The binding site on this inorganic diphosphatase from Bacillota posed a problem of mixed chemistry. Acidic and basic side chains lay alongside tyrosines and a leucine, many of them on loops. A partner had to cover nonpolar surface while accommodating nearby charges, which are costly to remove from water unless they are paired.

Target sequence: MKSYLGKTVDIRIDRPIGSTHPKYPGLSYPVNYGYIPNVLGGDGEELDVYLLGVNEPVTEYKGKIIGIAHREDDVEDKLVAASVDLTFTKEHIEQAIRFQEKYYKTTVEVLK

Starting 70-residue minibinder: GPVSPEFAREVLRAIRERRDRHSPDEIIIILRAAVADDPEIRAEVEELVAEFRRRDRRYARALQRALEGP

All structures and outcomes described here were computed rather than measured, and may not reflect real binding. In each round, a script applied mutations to the best design so far, called the baseline. Throughout, mutated residues belong to the binder, and the partners they touched belong to the target.

## Round 1: Three prolines

In V3P+I28P+R57P, Val3 had rested against the target's Tyr24 and Ile28 against Tyr103 and Tyr104, while Arg57 had no regular partner. Versus the starting design, the variant was predicted to be much the weaker binder. No reliable complex emerged. Proline lacks a backbone amide hydrogen, so its introduction into helices 2 and 4 may have distorted the binding face.

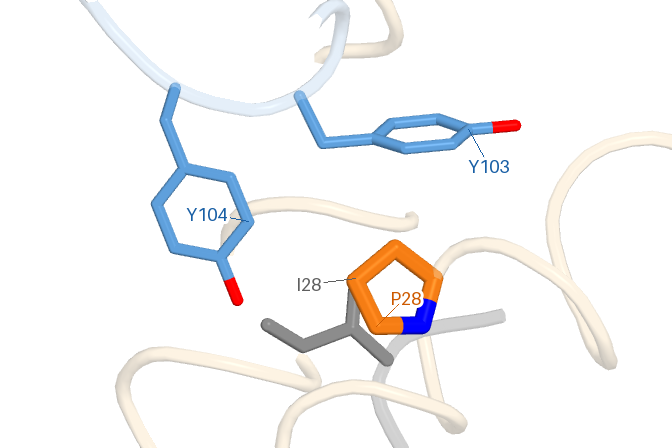
I28P beside Tyr103 and Tyr104, with the old side chain gray, the new one orange and target residues blue. Throughout, dashed lines are the polar contacts of just the one model drawn; the text goes by what most predictions agree on, which may be fewer bonds.

## Round 2: Two loop positions

V3A+H22L changed Val3, which touched Tyr24, and His22, which hydrogen-bonded to the target's His21. Bearing these mutations, the binder was expected to bind less strongly, and its placement became uncertain. Alanine offers a ring less surface than valine does, and a leucine side chain cannot hydrogen-bond. Either loss could have contributed.

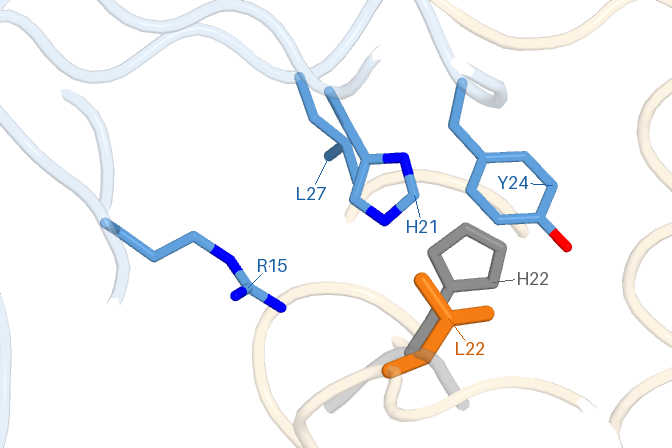
H22L with the target's Arg15, His21, Tyr24 and Leu27.

## Round 3: Two arginines

R18G+R65I replaced Arg18, which had no persistent contact, and Arg65, which touched Tyr104 and engaged Asp73 through both a salt bridge and a hydrogen bond to its backbone. The binder's predicted grip was thereby tightened, and the variant became the baseline. Ile65 gave up Asp73 but stayed against Tyr104, while Gly18 made no lasting contact. A compact hydrocarbon may have suited the ring better than a flexible, charged chain, although glycine could also have helped by relaxing its loop.

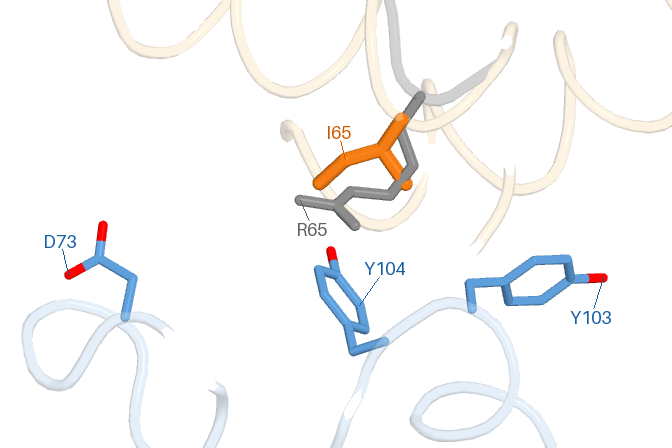
R65I with the target's Asp73, Tyr103 and Tyr104.

## Round 4: Two loops and helix 4

P2A+H22N+R61Q altered Pro2, which grazed Tyr24, His22, the hydrogen-bond partner of His21, and Arg61, which then had no consistent contact. Given these mutations, the model expected greatly diminished binding and could not place the binder with confidence. The shorter asparagine may have missed His21, and glutamine removed a positive charge near an acidic target loop, but neither effect was isolated.

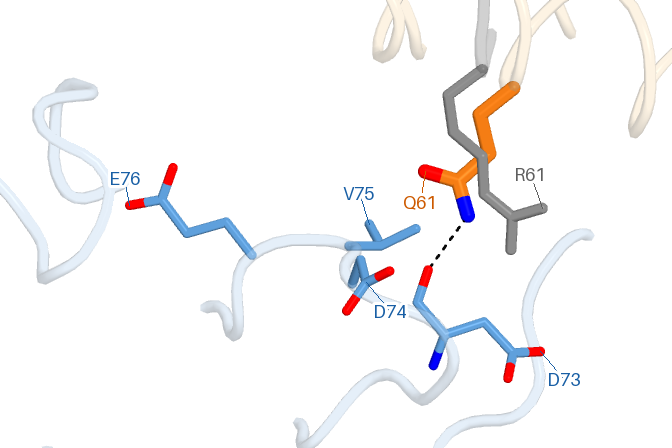
R61Q near the target's Asp73, Asp74, Val75 and Glu76.

## Round 5: Helices 2 and 4 and the C-terminus

R32K+R58E+I65L+P70Y changed Arg32 and Ile65, which lay against Tyr103 and Tyr104 respectively. It also changed Arg58, which brushed Asp43 and Glu45, and Pro70, which brushed Lys102. The computed outcome was strongly negative for binding, with no well-defined complex. Repulsion between the new Glu58 and the target's carboxylates was a plausible cause, though the altered tyrosine contacts could also have mattered.

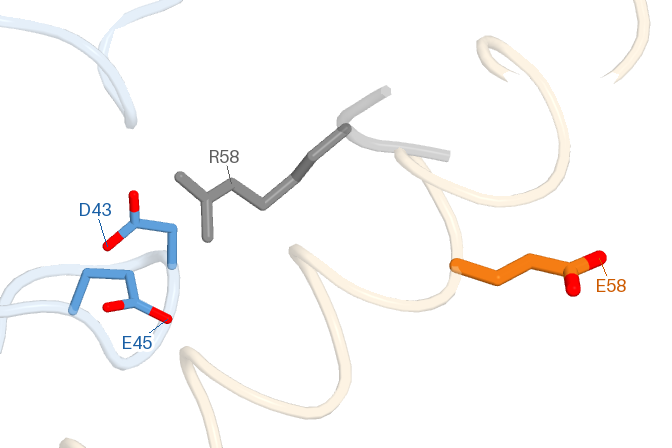
R58E overlaid on the baseline pose near the target's Asp43 and Glu45.

## Round 6: Aromatic side chains

I28Y+I65W introduced rings in place of Ile28, which touched Tyr103 and Tyr104, and Ile65, which touched Tyr104. Versus the baseline, the variant was probably a far weaker binder, and the model found no dependable arrangement for it. Aromatic rings can stack favorably, but two bulky additions at the same tyrosine pair may have crowded it and held the helices away.

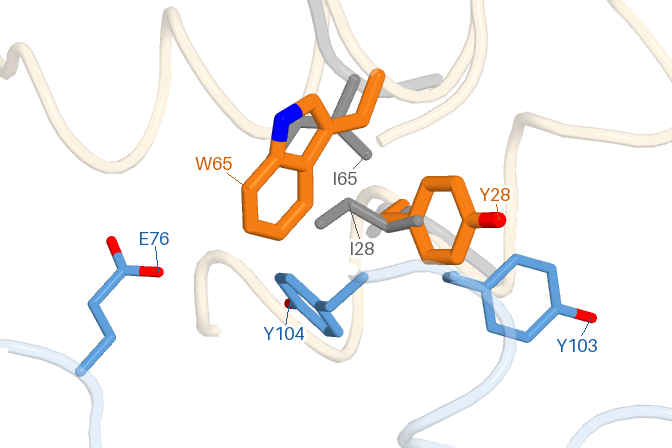
I28Y+I65W overlaid on the baseline pose beside the target's Tyr103 and Tyr104.

## Round 7: Changes across three helices

In F7M+I28P+I29V+R58Q, Phe7 had lain against His21, Lys23 and Tyr24, Ile28 against the tyrosine pair, and Ile29 against Leu27 and Tyr103. Arg58 had only skimmed Asp43 and Glu45. The resulting binder was predicted to bind much less strongly, and its position was unresolved. A helical proline was again suspect, but the loss of a ring, a methyl group and a charge prevented any single attribution.

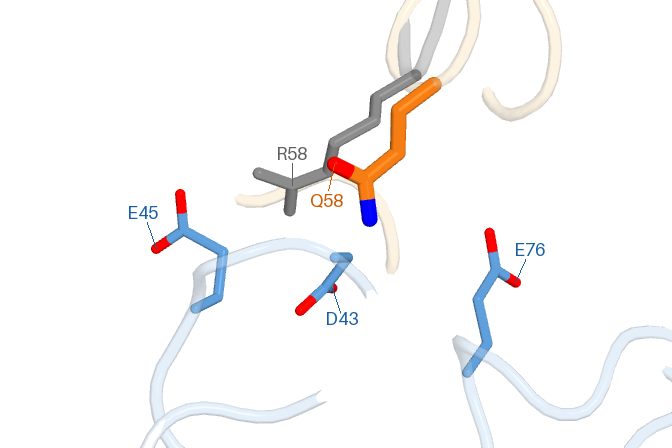
R58Q overlaid on the baseline pose near the target's Asp43, Glu45 and Glu76.

## Round 8: Charge and size

P2R+E26R+I30V+R58H replaced Glu26, which formed a salt bridge with Arg15, hydrogen-bonded to Tyr29 and touched Leu27. Ile30 had also touched Leu27, while Pro2 had slight contact with Tyr24, and Arg58 with Asp43 and Glu45. The modelled grip was sharply loosened, leaving no trustworthy complex. Arg26 would have faced the target's Arg15 with a like charge, probably the most disruptive of these changes.

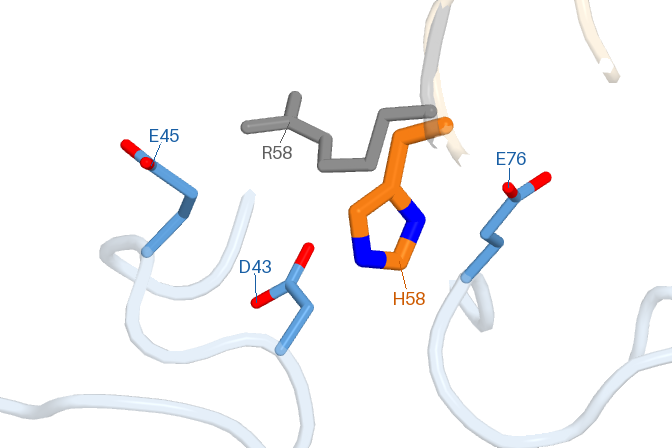
R58H overlaid on the baseline pose near the target's Asp43, Glu45 and Glu76.

## Round 9: Helix 2 and the C-terminal region

I28V+R32H+Q64E+P70A changed Ile28, which touched both Tyr103 and Tyr104, and Arg32, which touched Tyr103. Gln64 had no regular partner, and Pro70 grazed Lys102. Given these mutations, the model expected improved binding, and the variant was carried forward. Val28 kept only Tyr103, His32 also lay against that ring, and neither Glu64 nor Ala70 engaged the target consistently. Compact side chains may have fitted Tyr103 more comfortably, but the contacts did not clearly explain the gain.

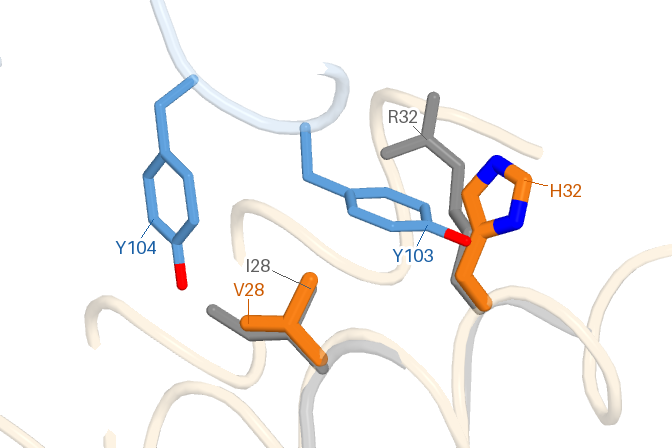
I28V+R32H beside the target's Tyr103 and Tyr104.

## Round 10: Three loop positions

V3P+D20P+E68R replaced Val3, the neighbor of Tyr24, along with Asp20 and Glu68, neither of which had a lasting contact. The computed outcome was positive for binding, and this design became the baseline. Arg68 formed a salt bridge with Asp73, Pro3 stayed against Tyr24, and Pro20 had no regular partner. Exchanging an acid for a base near Asp73 probably helped, and the prolines may have stiffened their loops. Since V3P was tolerated here, the helical prolines became the likelier explanation for round 1.

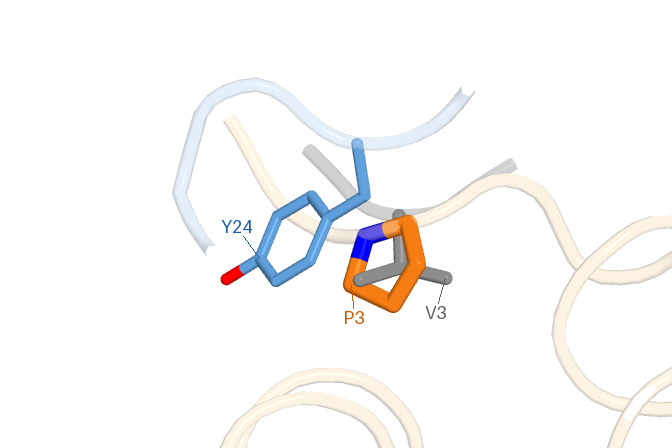
V3P beside the target's Tyr24.

## Round 11: The ends of the chain

G1A+R68M changed Gly1, which brushed Tyr24, and Arg68, which paired with Asp73. Versus the baseline, the variant was predicted to be the weaker binder. Ala1 kept the faint contact, whereas Met68 no longer engaged the target. Methionine is long and flexible like arginine but uncharged, so the missing salt bridge was the likeliest cause.

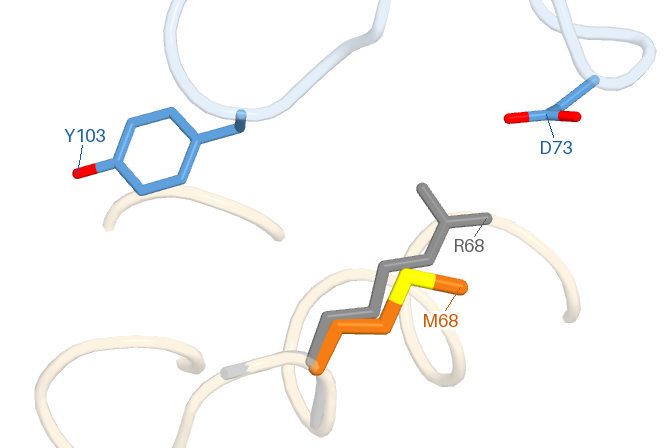
R68M with the target's Asp73 and Tyr103.

## Round 12: Three charges and an alanine

E26Q+A33V+R58F+R68Y replaced Glu26, the partner of Arg15, Leu27 and Tyr29, and Ala33, which grazed Tyr24. It also replaced Arg58, by then salt-bridged to Asp43 and Glu45, and Arg68, paired with Asp73. Bearing these mutations, the binder was expected to bind far less strongly, and no convincing complex formed. Neutral side chains could not sustain those salt bridges, which probably left target charges uncompensated in several places.

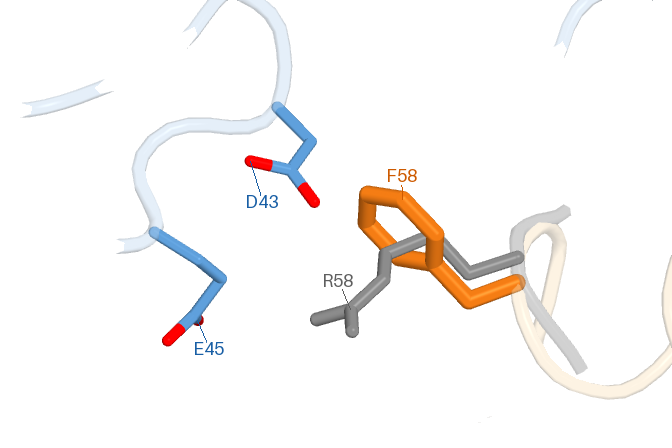
R58F overlaid on the baseline pose near the target's Asp43 and Glu45.

## Round 13: The N-terminal region and helix 2

P3K+F7N+D25E+E26L altered Pro3 and Phe7, which lay along the target's His21–Tyr24 loop, and Glu26, which paired with Arg15. Asp25 had formed salt bridges with Arg71 and Lys78, hydrogen-bonded to Tyr104 and touched Gln100, despite sitting near the like-charged Asp48. The predicted grip was greatly loosened, and the binding mode became uncertain. Lost nonpolar contact and the neutral Leu26 could both have contributed. Glu25 kept its charge, but its extra length may have misplaced the carboxylate.

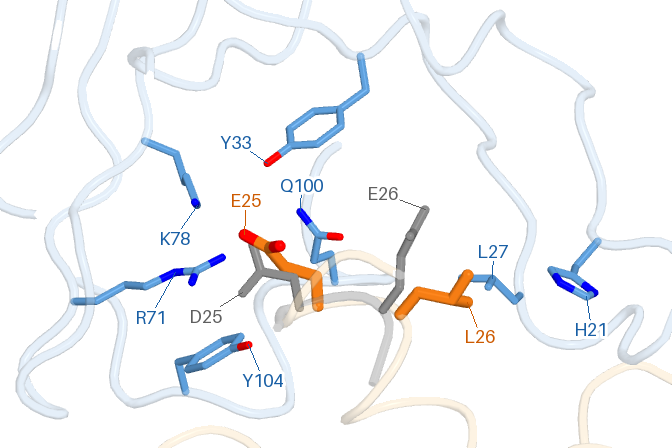
D25E+E26L overlaid on the baseline pose, with target residues including Leu27, Arg71, Lys78 and Tyr104.

## Round 14: A loop and helices 2 and 3

H22E+V28I+V35A+F52Q changed His22, hydrogen-bonded to His21, and Val28, which touched Tyr103. Val35 and Phe52 had no persistent target contacts. The model expected essentially unaltered binding, and the baseline was retained. Glu22 kept the hydrogen bond and also lay against His21, Ile28 regained Tyr104, and Ala35 and Gln52 remained unengaged.

Elsewhere, the binder's Asp25 gained a hydrogen bond to Gln100 and its Glu26 settled against Tyr29. However, its Asp25, Arg57 and Arg58 lost salt bridges to Lys78, Asp74 and Asp43 respectively, so gains and losses may have cancelled. The result also suggested that I28V alone had not driven round 9.

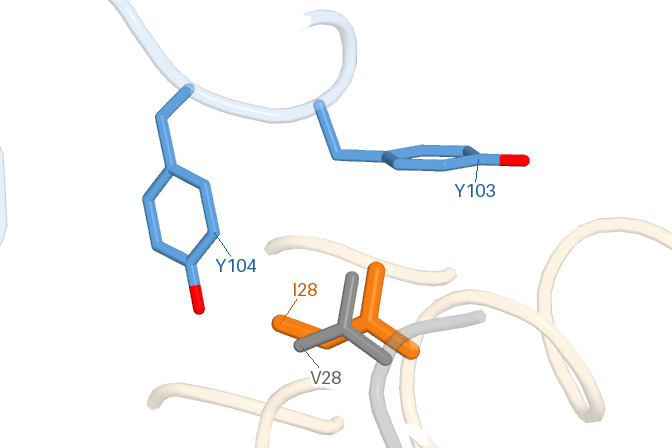
V28I beside the target's Tyr103 and Tyr104.

## Round 15: Two salt-bridging positions

E26R+R68H replaced Glu26, which engaged Arg15, Leu27 and Tyr29, and Arg68, the partner of Asp73. The computed outcome was strongly negative for binding, and the binder could not be reliably positioned. As in round 8, arginine at position 26 would be expected to repel Arg15. Histidine, shorter and mostly neutral, was probably also a poor partner for Asp73.

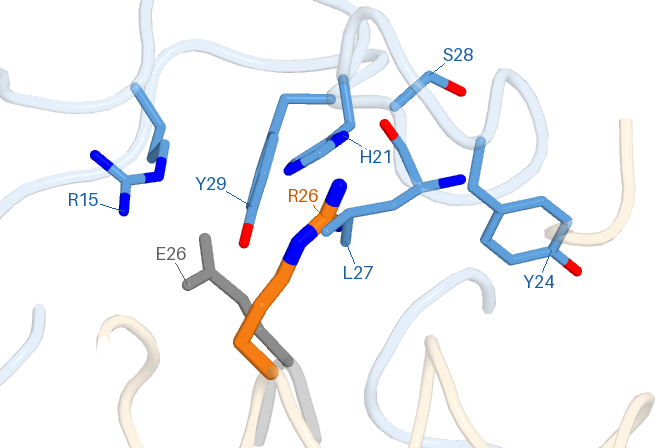
E26R overlaid on the baseline pose, with target residues including Arg15, Leu27 and Tyr29.

## Round 16: Two tyrosines and an isoleucine

In F7Y+A33I+R68Y, Phe7 had contacted His21, Lys23 and Tyr24, Ala33 had skimmed Tyr24, and Arg68 had paired with Asp73. Versus the baseline, the variant was probably much the weaker binder, with no settled position on the target. Tyr68 could not form the salt bridge. Because the drop exceeded that of round 11, the added hydroxyl at position 7 or added bulk at 33 may also have crowded the target loop.

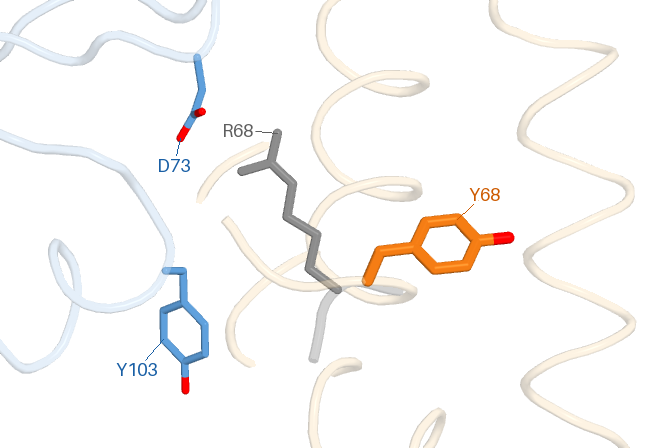
R68Y overlaid on the baseline pose near the target's Asp73 and Tyr103.

## Round 17: Positions 3 and 10

P3D+E10Q changed Pro3, which rested on Tyr24, and Glu10, which formed a salt bridge with Lys23. Bearing these mutations, the binder was predicted to bind much less strongly. Asp3 lost hold of the ring, and Gln10 only brushed Lys23. The distant bridge between the binder's Arg57 and the target's Asp74 also disappeared, suggesting that weaker attachment at this loop had shifted the whole binder.

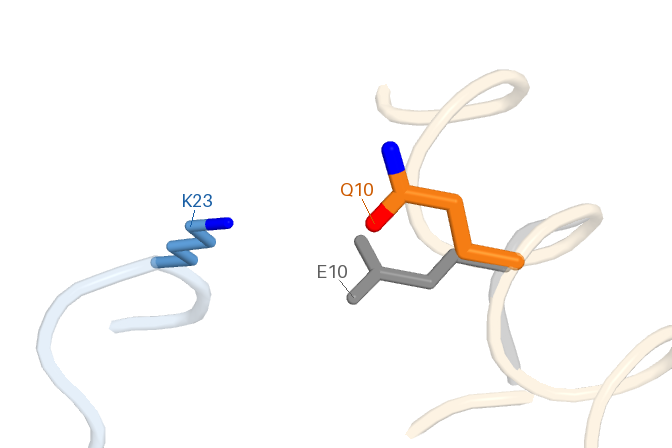
E10Q beside the target's Lys23.

## Round 18: Two nonpolar contacts

F7A+I65E replaced Phe7, which covered His21, Lys23 and Tyr24, and Ile65, which by then touched both Tyr103 and Tyr104. The modelled grip was severely loosened, and no credible complex remained. Alanine probably left a gap at the loop, while glutamate brought a charge to the tyrosine pair, near the acidic Asp73.

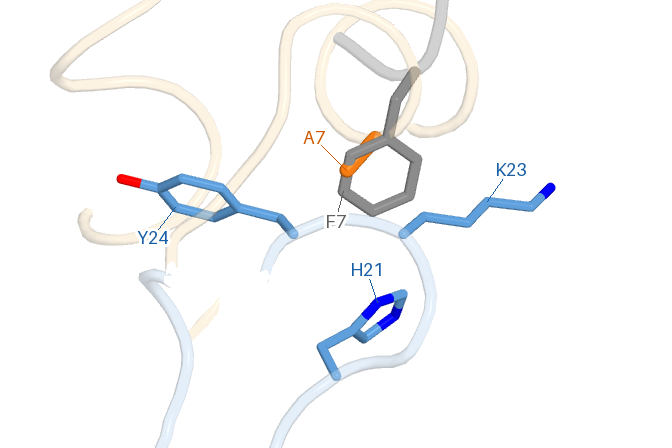
F7A overlaid on the baseline pose beside the target's His21, Lys23 and Tyr24.

## The resulting design and the site's preferences

The best design was that of round 10, which combined R18G+R65I, I28V+R32H+Q64E+P70A and V3P+D20P+E68R. Its interface was modelled with confidence, and its predicted binding was far better than that of the starting design.

Final sequence: GPPSPEFAREVLRAIREGRPRHSPDEIVIILHAAVADDPEIRAEVEELVAEFRRRDRRYARALEIALRGA

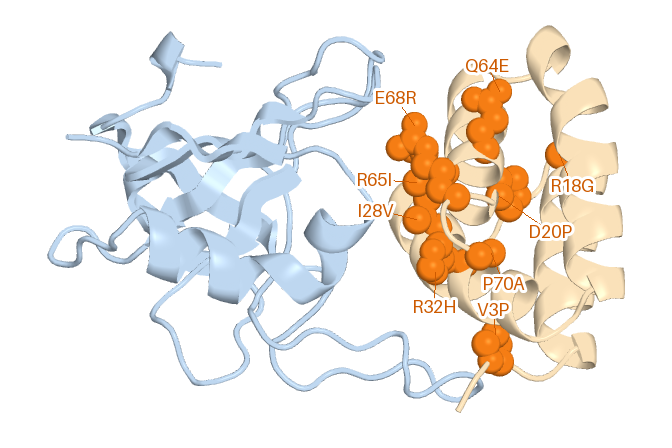
The final complex, with the target pale blue, the binder pale orange and side chains differing from the start as orange spheres.

Because mutations always came in groups, the preferences at individual positions remained inferences. The predictions favored close, moderately sized contacts from the binder's Val28, Ile29, His32 and Ile65 around the target's Tyr103 and Tyr104, with Ile29 and Ile30 covering Leu27. Along the target's His21–Tyr24 loop, they favored a small nonpolar residue at binder position 3, phenylalanine at 7 and a hydrogen-bonding partner, histidine or glutamate, at 22.

Around these contacts, the predictions favored complementary charges. The binder's Glu10 met Lys23, its Asp25 met Arg71 and Lys78, and its Glu26 met Arg15. On the acidic side of the site, its Arg57 met Asp74, its Arg58 met Asp43 and Glu45, and its Arg61 and Arg68 met Asp73. The predictions argued against prolines within helices, bulky rings at positions 28 and 65, charges at 3, loss of the ring at 7, and neutralizing or reversing the charges at 10, 26, 58 and 68.